Scientist: This site mixes exposed aromatic and aliphatic side chains with charged ones, so a binder has to cover greasy surface without stranding a charge. The target is a winged helix-turn-helix DNA-binding domain protein from unclassified Zobellviridae, and our starting design is a 77-residue minibinder.

The target sequence is: MRVDKADKEWRAFHVWTSHMKKGSKTYSILWDLFCSRGRPVSLALLAHVHCTTKGSVSRLITQMARREQIVVRRSGGDKMRAYTLIEMGGMTWR

The starting binder is: QEEELSEEELKEHYRQLLQNQVNFIFDLFISRGGSPDKTPEEVLSQLRAIAERYLENFKNAGKYHDGLRDELFSAIQ

Modelled complex:
């Protein structure tokens, strides 16, 4: 099931991100969300991994979602705040 | 005062994130016929760069272990 969709998901990701710099923080955060395949990713972890603040990550995800026309869900309370990639390039994760 | 994850919680989230990436890389290779040679060169290069970045981050945070490296690079091949 998950193996079946991996190639389609990668192709959608590749097309949708083709204009991004591969070393950019935006690309790296989107990759983290994409690889989690519909599972929530902790805001605190993203801030830690990308050497920045939770506020910066939150703003960057919001701006990226609007600019790139992808759907991201914000969940959890303050400590456990997380983001889930829901929809991108015709692919959906639930 | 900001609520933050404990160090132990953060380590758990790190492990899960890396495992998610390894699992996706593995599924992608299998979906393309189970050979690294069939994975586009760009994808392989990108995956190796990400894997090496995570290993460096784990080393700097003191969270590195030998099994993690072997698991990650085996999945890429």
């Amino acid at each position: 099931m998950r193996v079946d969709k991996a190639d389609k998901e990668w192709r959608a990701f590749h097309v949708w991100t083709s204009h991004m710099k591969k070393g950019s923080k935006t690309y790296s955060i989107l990759w983290d969300l994409f690889c989690s395949r519909g599972r929530p990713v902790s805001l605190a972890l993203l801030a830690h991994v990308h050497c920045t603040t939770k506020g910066s990550v939150s703003r960057l995800i919001t701006q990226m979602a609007r600019r790139e026309q992808i759907v991201v869900r914000r969940s959890g309370g303050d400590k456990m705040r997380a983001y889930t990639l829901i929809e991108m390039g015709g692919m959906t994760w639930r | 005062q900001e609520e933050e994850l404990s160090e132990e919680e953060l380590k758990e989230h790190y492990r899960q994130l890396l495992q998610n990436q390894v699992n996706f890389i593995f599924d992608l290779f299998i979906s393309r016929g189970g050979s690294p040679d069939k994975t586009p060169e760009e994808v392989l290069s990108q995956l190796r760069a990400i894997a090496e970045r995570y290993l460096e981050n784990f080393k700097n945070a003191g969270k590195y272990h030998d099994g993690l490296r072997d698991e990650l690079f085996s999945a890429i091949q």

Colleague: All the structures and outcomes here are computed predictions of the interface, not measurements. Each candidate is compared with the parent sequence, the best design up to that point.

Scientist: Does mutating binder Gln46 to Ser weaken the hold on the target?

Colleague: Yes, the predicted hold is reduced. Gln46, in the second helix, only grazes target Trp10, Lys22 and Tyr27, yet Ser leaves no reliable pose. Such faint contacts don't explain the loss.

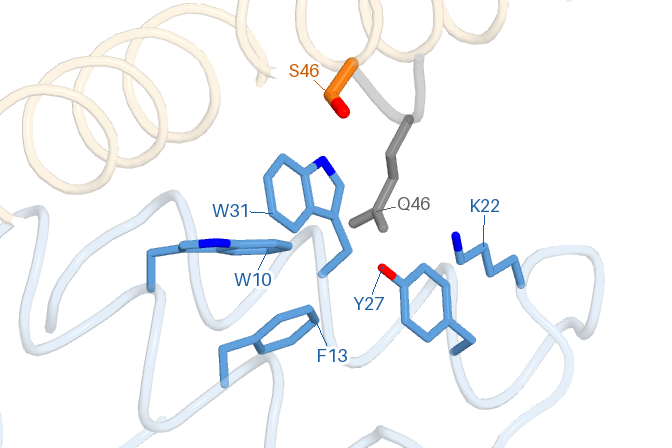
Gln46 to Ser near target Trp10, Phe13, Lys22, Tyr27 and Trp31, with the old side chain gray, the new one orange and target residues blue. Here and below, any dashes link polar atoms that lie close in one sampled model; the text follows the consensus of the predictions, so the two can differ.

Scientist: What would you anticipate from binder Phe24 to Ile?

Colleague: A predicted decline. From the first helix, Phe24 nestles against target Ala6, Trp10, Trp31, Phe34, Cys35 and Arg37. Ile gives no dependable placement, perhaps because its branched shape fits poorly there.

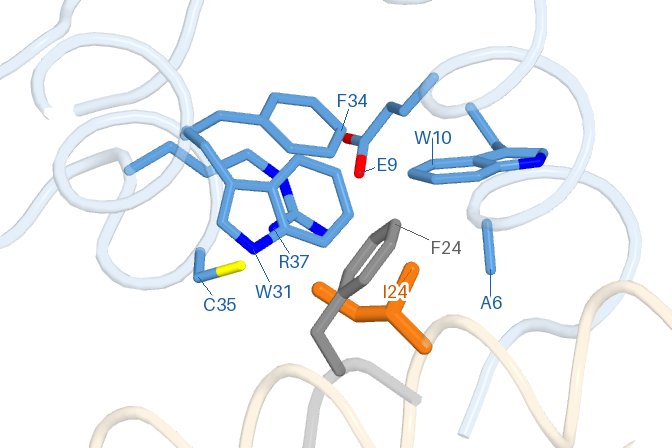
Phe24 to Ile, with target Trp10, Trp31, Phe34 and Arg37.

Scientist: Which way does binding move with binder Glu3 to Ser?

Colleague: Neither way appreciably, as modelled. This loop residue trades packing against target Lys79 for a brush with Ala44, and binder Asp27 loses its salt bridge to target Arg37. The parent sequence stays.

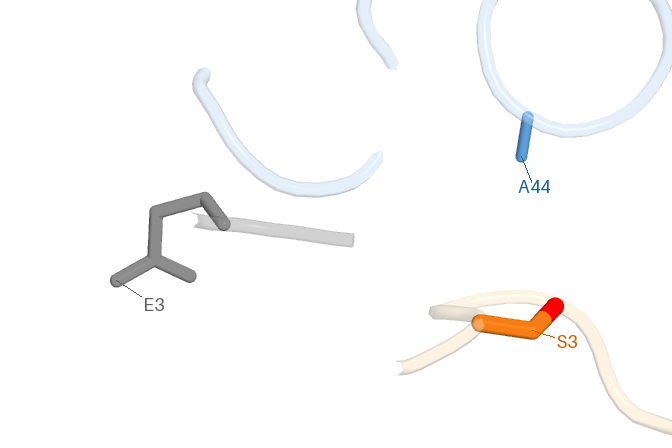
Glu3 to Ser beside target Ala44.

Scientist: Does binder Leu10 to Glu enhance affinity?

Colleague: No, predicted affinity is diminished. Leu10, in the first helix, rests against target His48, and with Glu the pose becomes uncertain. A carboxylate is probably costly to bury there.

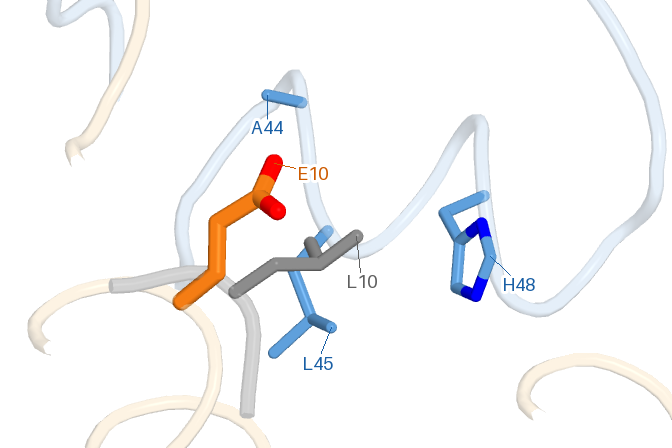
Leu10 to Glu, with target Ala44, Leu45 and His48.

Scientist: What's the likely effect of binder Asp27 to Trp?

Colleague: A predicted loss in binding. Asp27, on the first helix, touches target Val3 and pairs with Arg37. Trp yields no trustworthy pose, plausibly because it removes the charge while adding bulk.

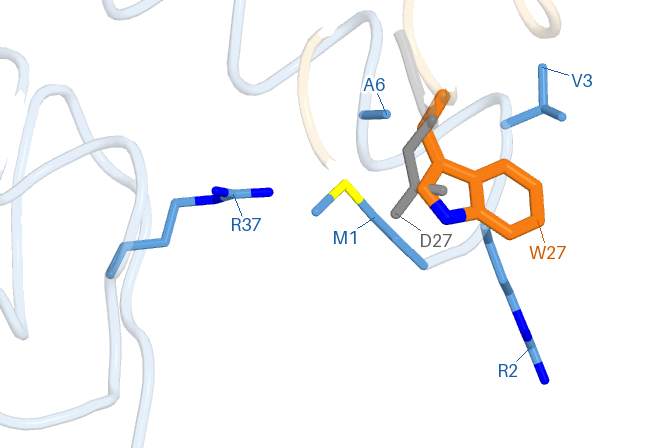
Asp27 to Trp, with target Val3, Ala6 and Arg37.

Scientist: Does binder Phe24 to Trp loosen the hold?

Colleague: Yes, the computed hold is weaker, with no convincing pose. Trp is still aromatic, but its larger ring system may not fit where Phe lies among target Ala6, Trp10 and Phe34.

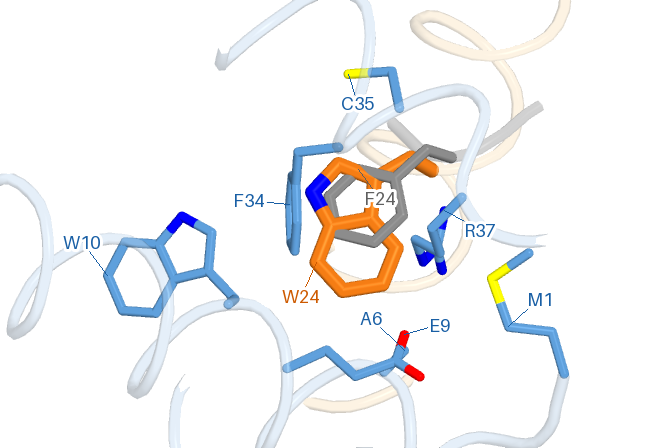
Phe24 to Trp, with target Ala6, Trp10, Phe34 and Arg37.

Scientist: What do you expect from binder Gln46 to Lys?

Colleague: A predicted improvement, and this becomes the parent sequence. Lys gives up Gln's faint contacts and makes no lasting ones. The pose shifts, and binder Gln21 and Tyr54 lose their hydrogen bonds to target Asp32. These contacts don't account for the gain.

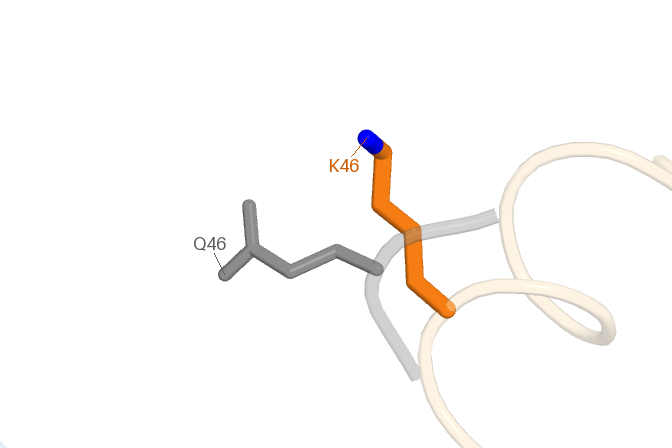
Gln46 to Lys, with no target residue close enough to draw.

Scientist: In which direction does binder Glu3 to Tyr take binding?

Colleague: Downward, in the prediction. Glu3 has no stable contact in this parent sequence. Tyr reaches target Lys79, and binder Gln21 regains its hydrogen bond to target Asp32, so added contacts are no guarantee of a better candidate.

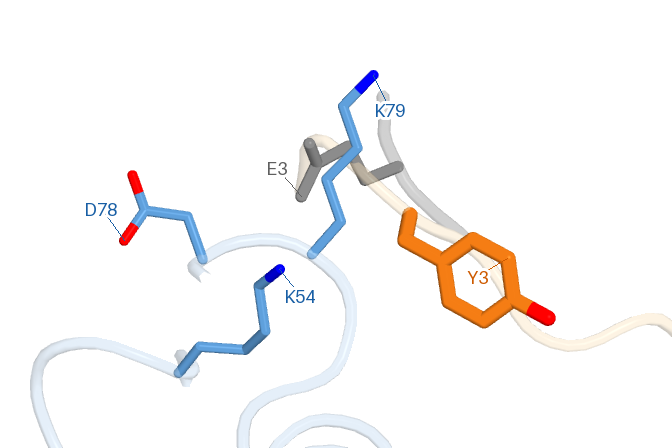
Glu3 to Tyr, with target Lys54, Asp78 and Lys79.

Scientist: Is affinity enhanced by binder Ile25 to Gln?

Colleague: No, computed affinity falls. Ile25, in the first helix, has no persistent target contact, and Gln merely skims target Trp31. Binder Gln21 again bonds to target Asp32. Ile may help support the binder's own fold, though that is an inference.

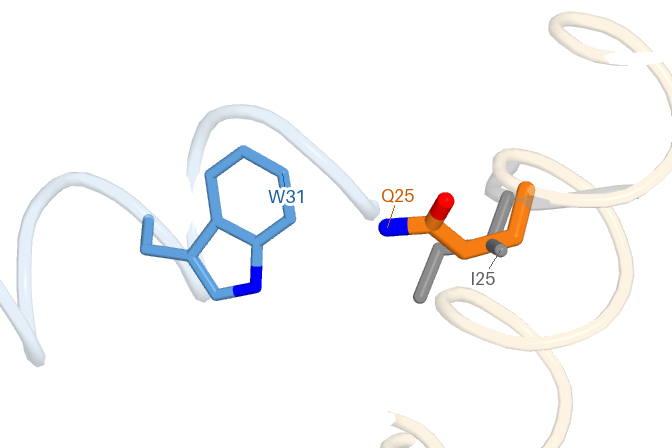
Ile25 to Gln beside target Trp31.

Scientist: What is binder Gln21 to Ile likely to do?

Colleague: It brings a predicted gain and is carried forward. Gln21, in the first helix, hydrogen-bonds to target Trp31 and lies against Cys35. Ile makes no consistent contact in this candidate, while binder Tyr54 now meets target Cys35. A nonpolar side chain may suit these surroundings, shedding an amide that is costly to take out of water.

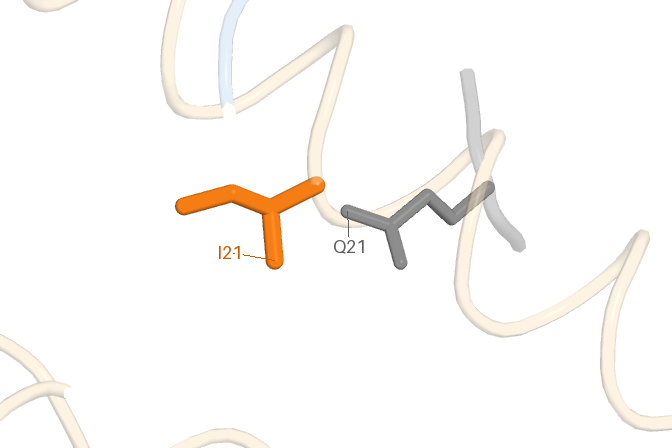
Gln21 to Ile, with no target residue near enough to show.

Scientist: Does binder Leu28 to Lys reduce the hold?

Colleague: Yes, the modelled hold drops sharply. Leu28, in the first helix, covers target Ala6, Asp7 and Trp10, whereas Lys leaves the placement unresolved. Even with an aspartate nearby, this spot seems to need nonpolar packing more than a positive charge.

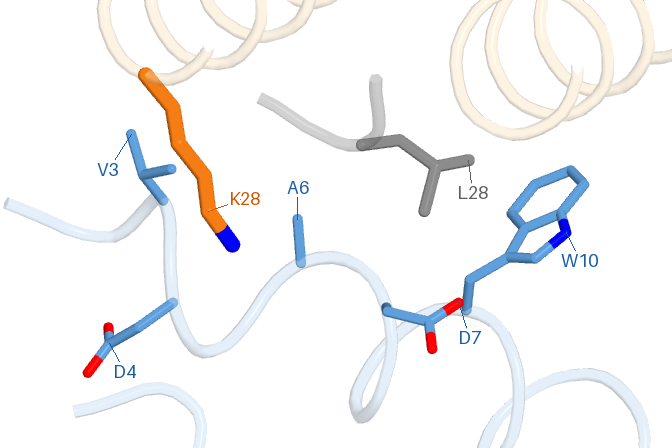
Leu28 to Lys, with target Ala6, Asp7 and Trp10.

Scientist: What outcome would you expect for binder Phe24 to Tyr?

Colleague: A decline in predicted binding. Phe now contacts target Ala6, Trp10, Phe34 and Arg37. Tyr hydrogen-bonds to the backbone of Ala6 and Trp10 but no longer packs against Trp10. Those bonds may not repay the cost of burying a hydroxyl.

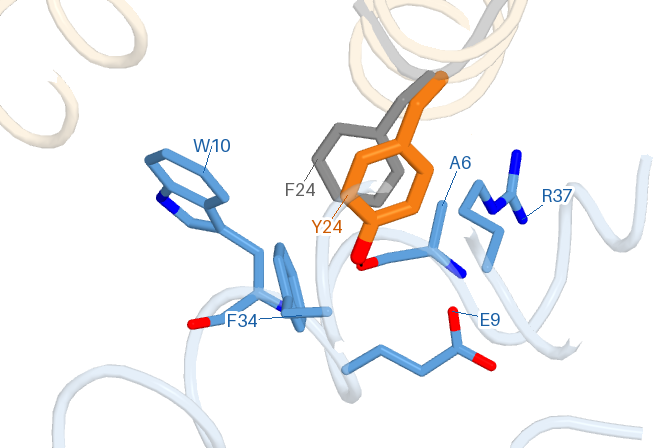
Phe24 to Tyr, with target Ala6, Trp10, Phe34 and Arg37.

Scientist: Which way does binder Phe24 to Glu move binding?

Colleague: Steeply downward, as computed, and no credible pose emerges. Target Arg37 is close, but replacing the ring probably forces a charge against the nonpolar faces of Trp10 and Phe34.

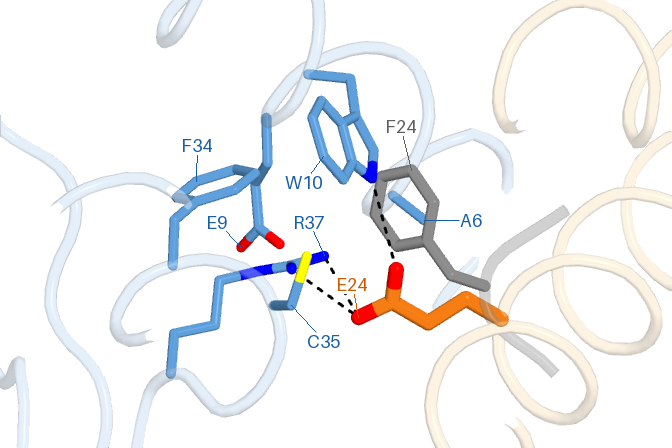
Phe24 to Glu, with target Trp10, Phe34 and Arg37.

Scientist: Does binder Phe24 to Asn raise affinity?

Colleague: No, predicted affinity is comparable, and Phe stays. Asn only brushes target Cys35 and Arg37. Binder Arg53 now leans on target Trp10, while binder Tyr54 leaves target Cys35. Arg53 may partly compensate, so the ring is apparently not indispensable.

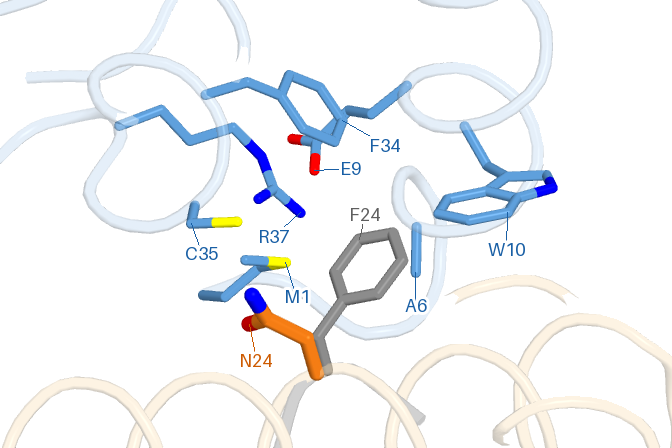
Phe24 to Asn, with target Trp10, Cys35 and Arg37.

Scientist: What's the likely result of binder Leu10 to Pro?

Colleague: A large predicted loss, with no settled pose. Pro removes the side chain that lies against target His48 and, lacking a backbone NH, may also distort the binder's first helix.

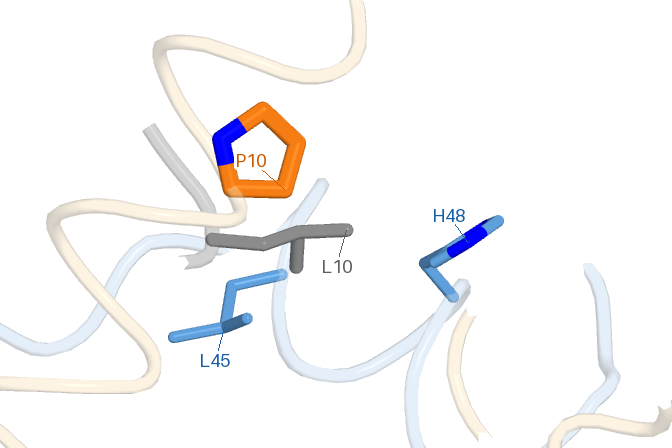
Leu10 to Pro, with target Leu45 and His48.

Scientist: Does binder Phe24 to Leu weaken the hold?

Colleague: Yes, the predicted hold is far weaker. Leu finds no reliable arrangement in place of the ring against target Trp10 and Phe34. Hydrophobicity alone is evidently insufficient, and the contacts don't explain why Asn is tolerated when Leu is not.

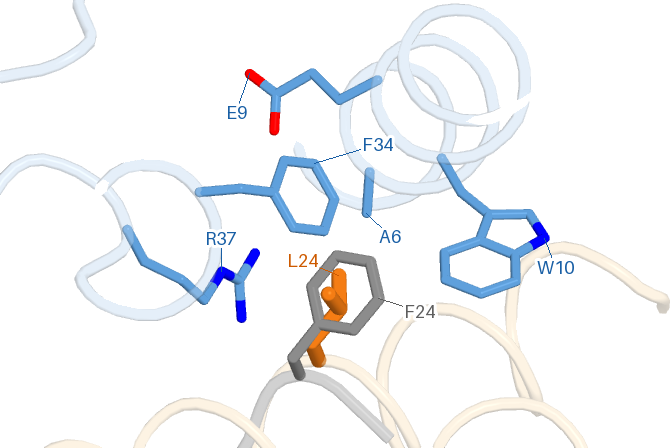
Phe24 to Leu, with target Ala6, Trp10, Phe34 and Arg37.

Scientist: What would you anticipate from binder His65 to Tyr?

Colleague: A large predicted improvement, and the mutation is kept. His65, in the third helix, has no stable target contact. Tyr hydrogen-bonds to target Asp32 and packs against Asp32, Val49 and His50. Its longer reach plausibly lets the hydroxyl satisfy the carboxylate while the ring covers nonpolar surface.

The pose also shifts. Binder Leu10 gains target Ala44 and Leu45, binder Leu5 moves from target Leu45 and His48 to Lys79, and binder Tyr54 leaves target Trp10, so the benefit may extend beyond Tyr65's own contacts.

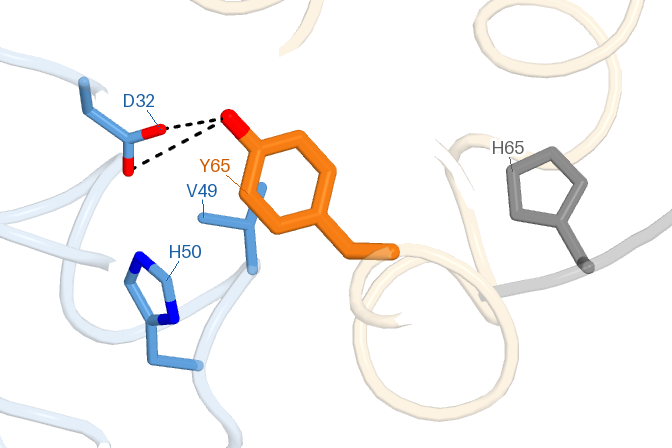
His65 to Tyr, with target Asp32, Val49 and His50.

Scientist: Which design comes out best overall?

Colleague: The one combining Gln46 to Lys, Gln21 to Ile and His65 to Tyr. It is predicted to bind far better than the start, with a confidently modelled interface.

Its sequence is: QEEELSEEELKEHYRQLLQNIVNFIFDLFISRGGSPDKTPEEVLSKLRAIAERYLENFKNAGKYYDGLRDELFSAIQ

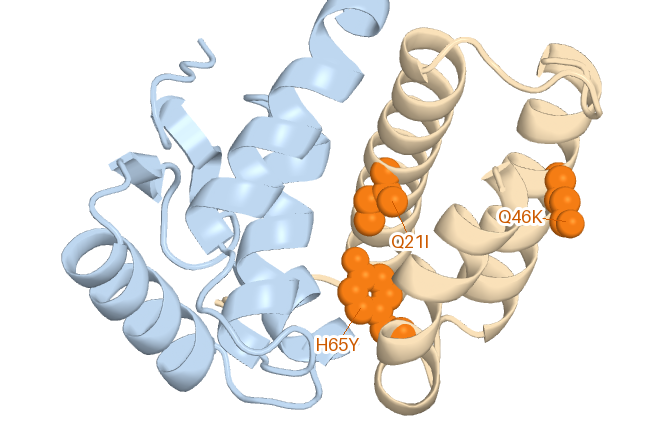
The final complex, with the target pale blue, the binder pale orange and side chains that differ from the start as orange spheres.

Scientist: So what does this target want from a binder?

Colleague: The predictions favor nonpolar packing along the binder's first helix: Leu10 against target Ala44, Leu45 and His48, Phe24 against target Trp10 and Phe34, and Leu28 against target Asp7 and Trp10. In the final pose, binder Ile21 also meets target Trp31 and Cys35.

Charged partners border that patch, with binder Asp27 pairing with target Arg37 and binder Arg32 with target Asp7. From the third helix, Tyr65 offers both a ring and a hydrogen-bond donor near target Asp32, and Phe73 covers target Trp10 and Trp31. Binder Lys46 and Ile25 are favored for reasons the contacts leave open.

The predictions argue against Glu at binder position 10 or 24, Lys at 28, Pro at 10 and Trp at 27. At position 24, they favor keeping Phe: only Asn roughly matches it, and the other aromatic and aliphatic side chains tried all fare worse.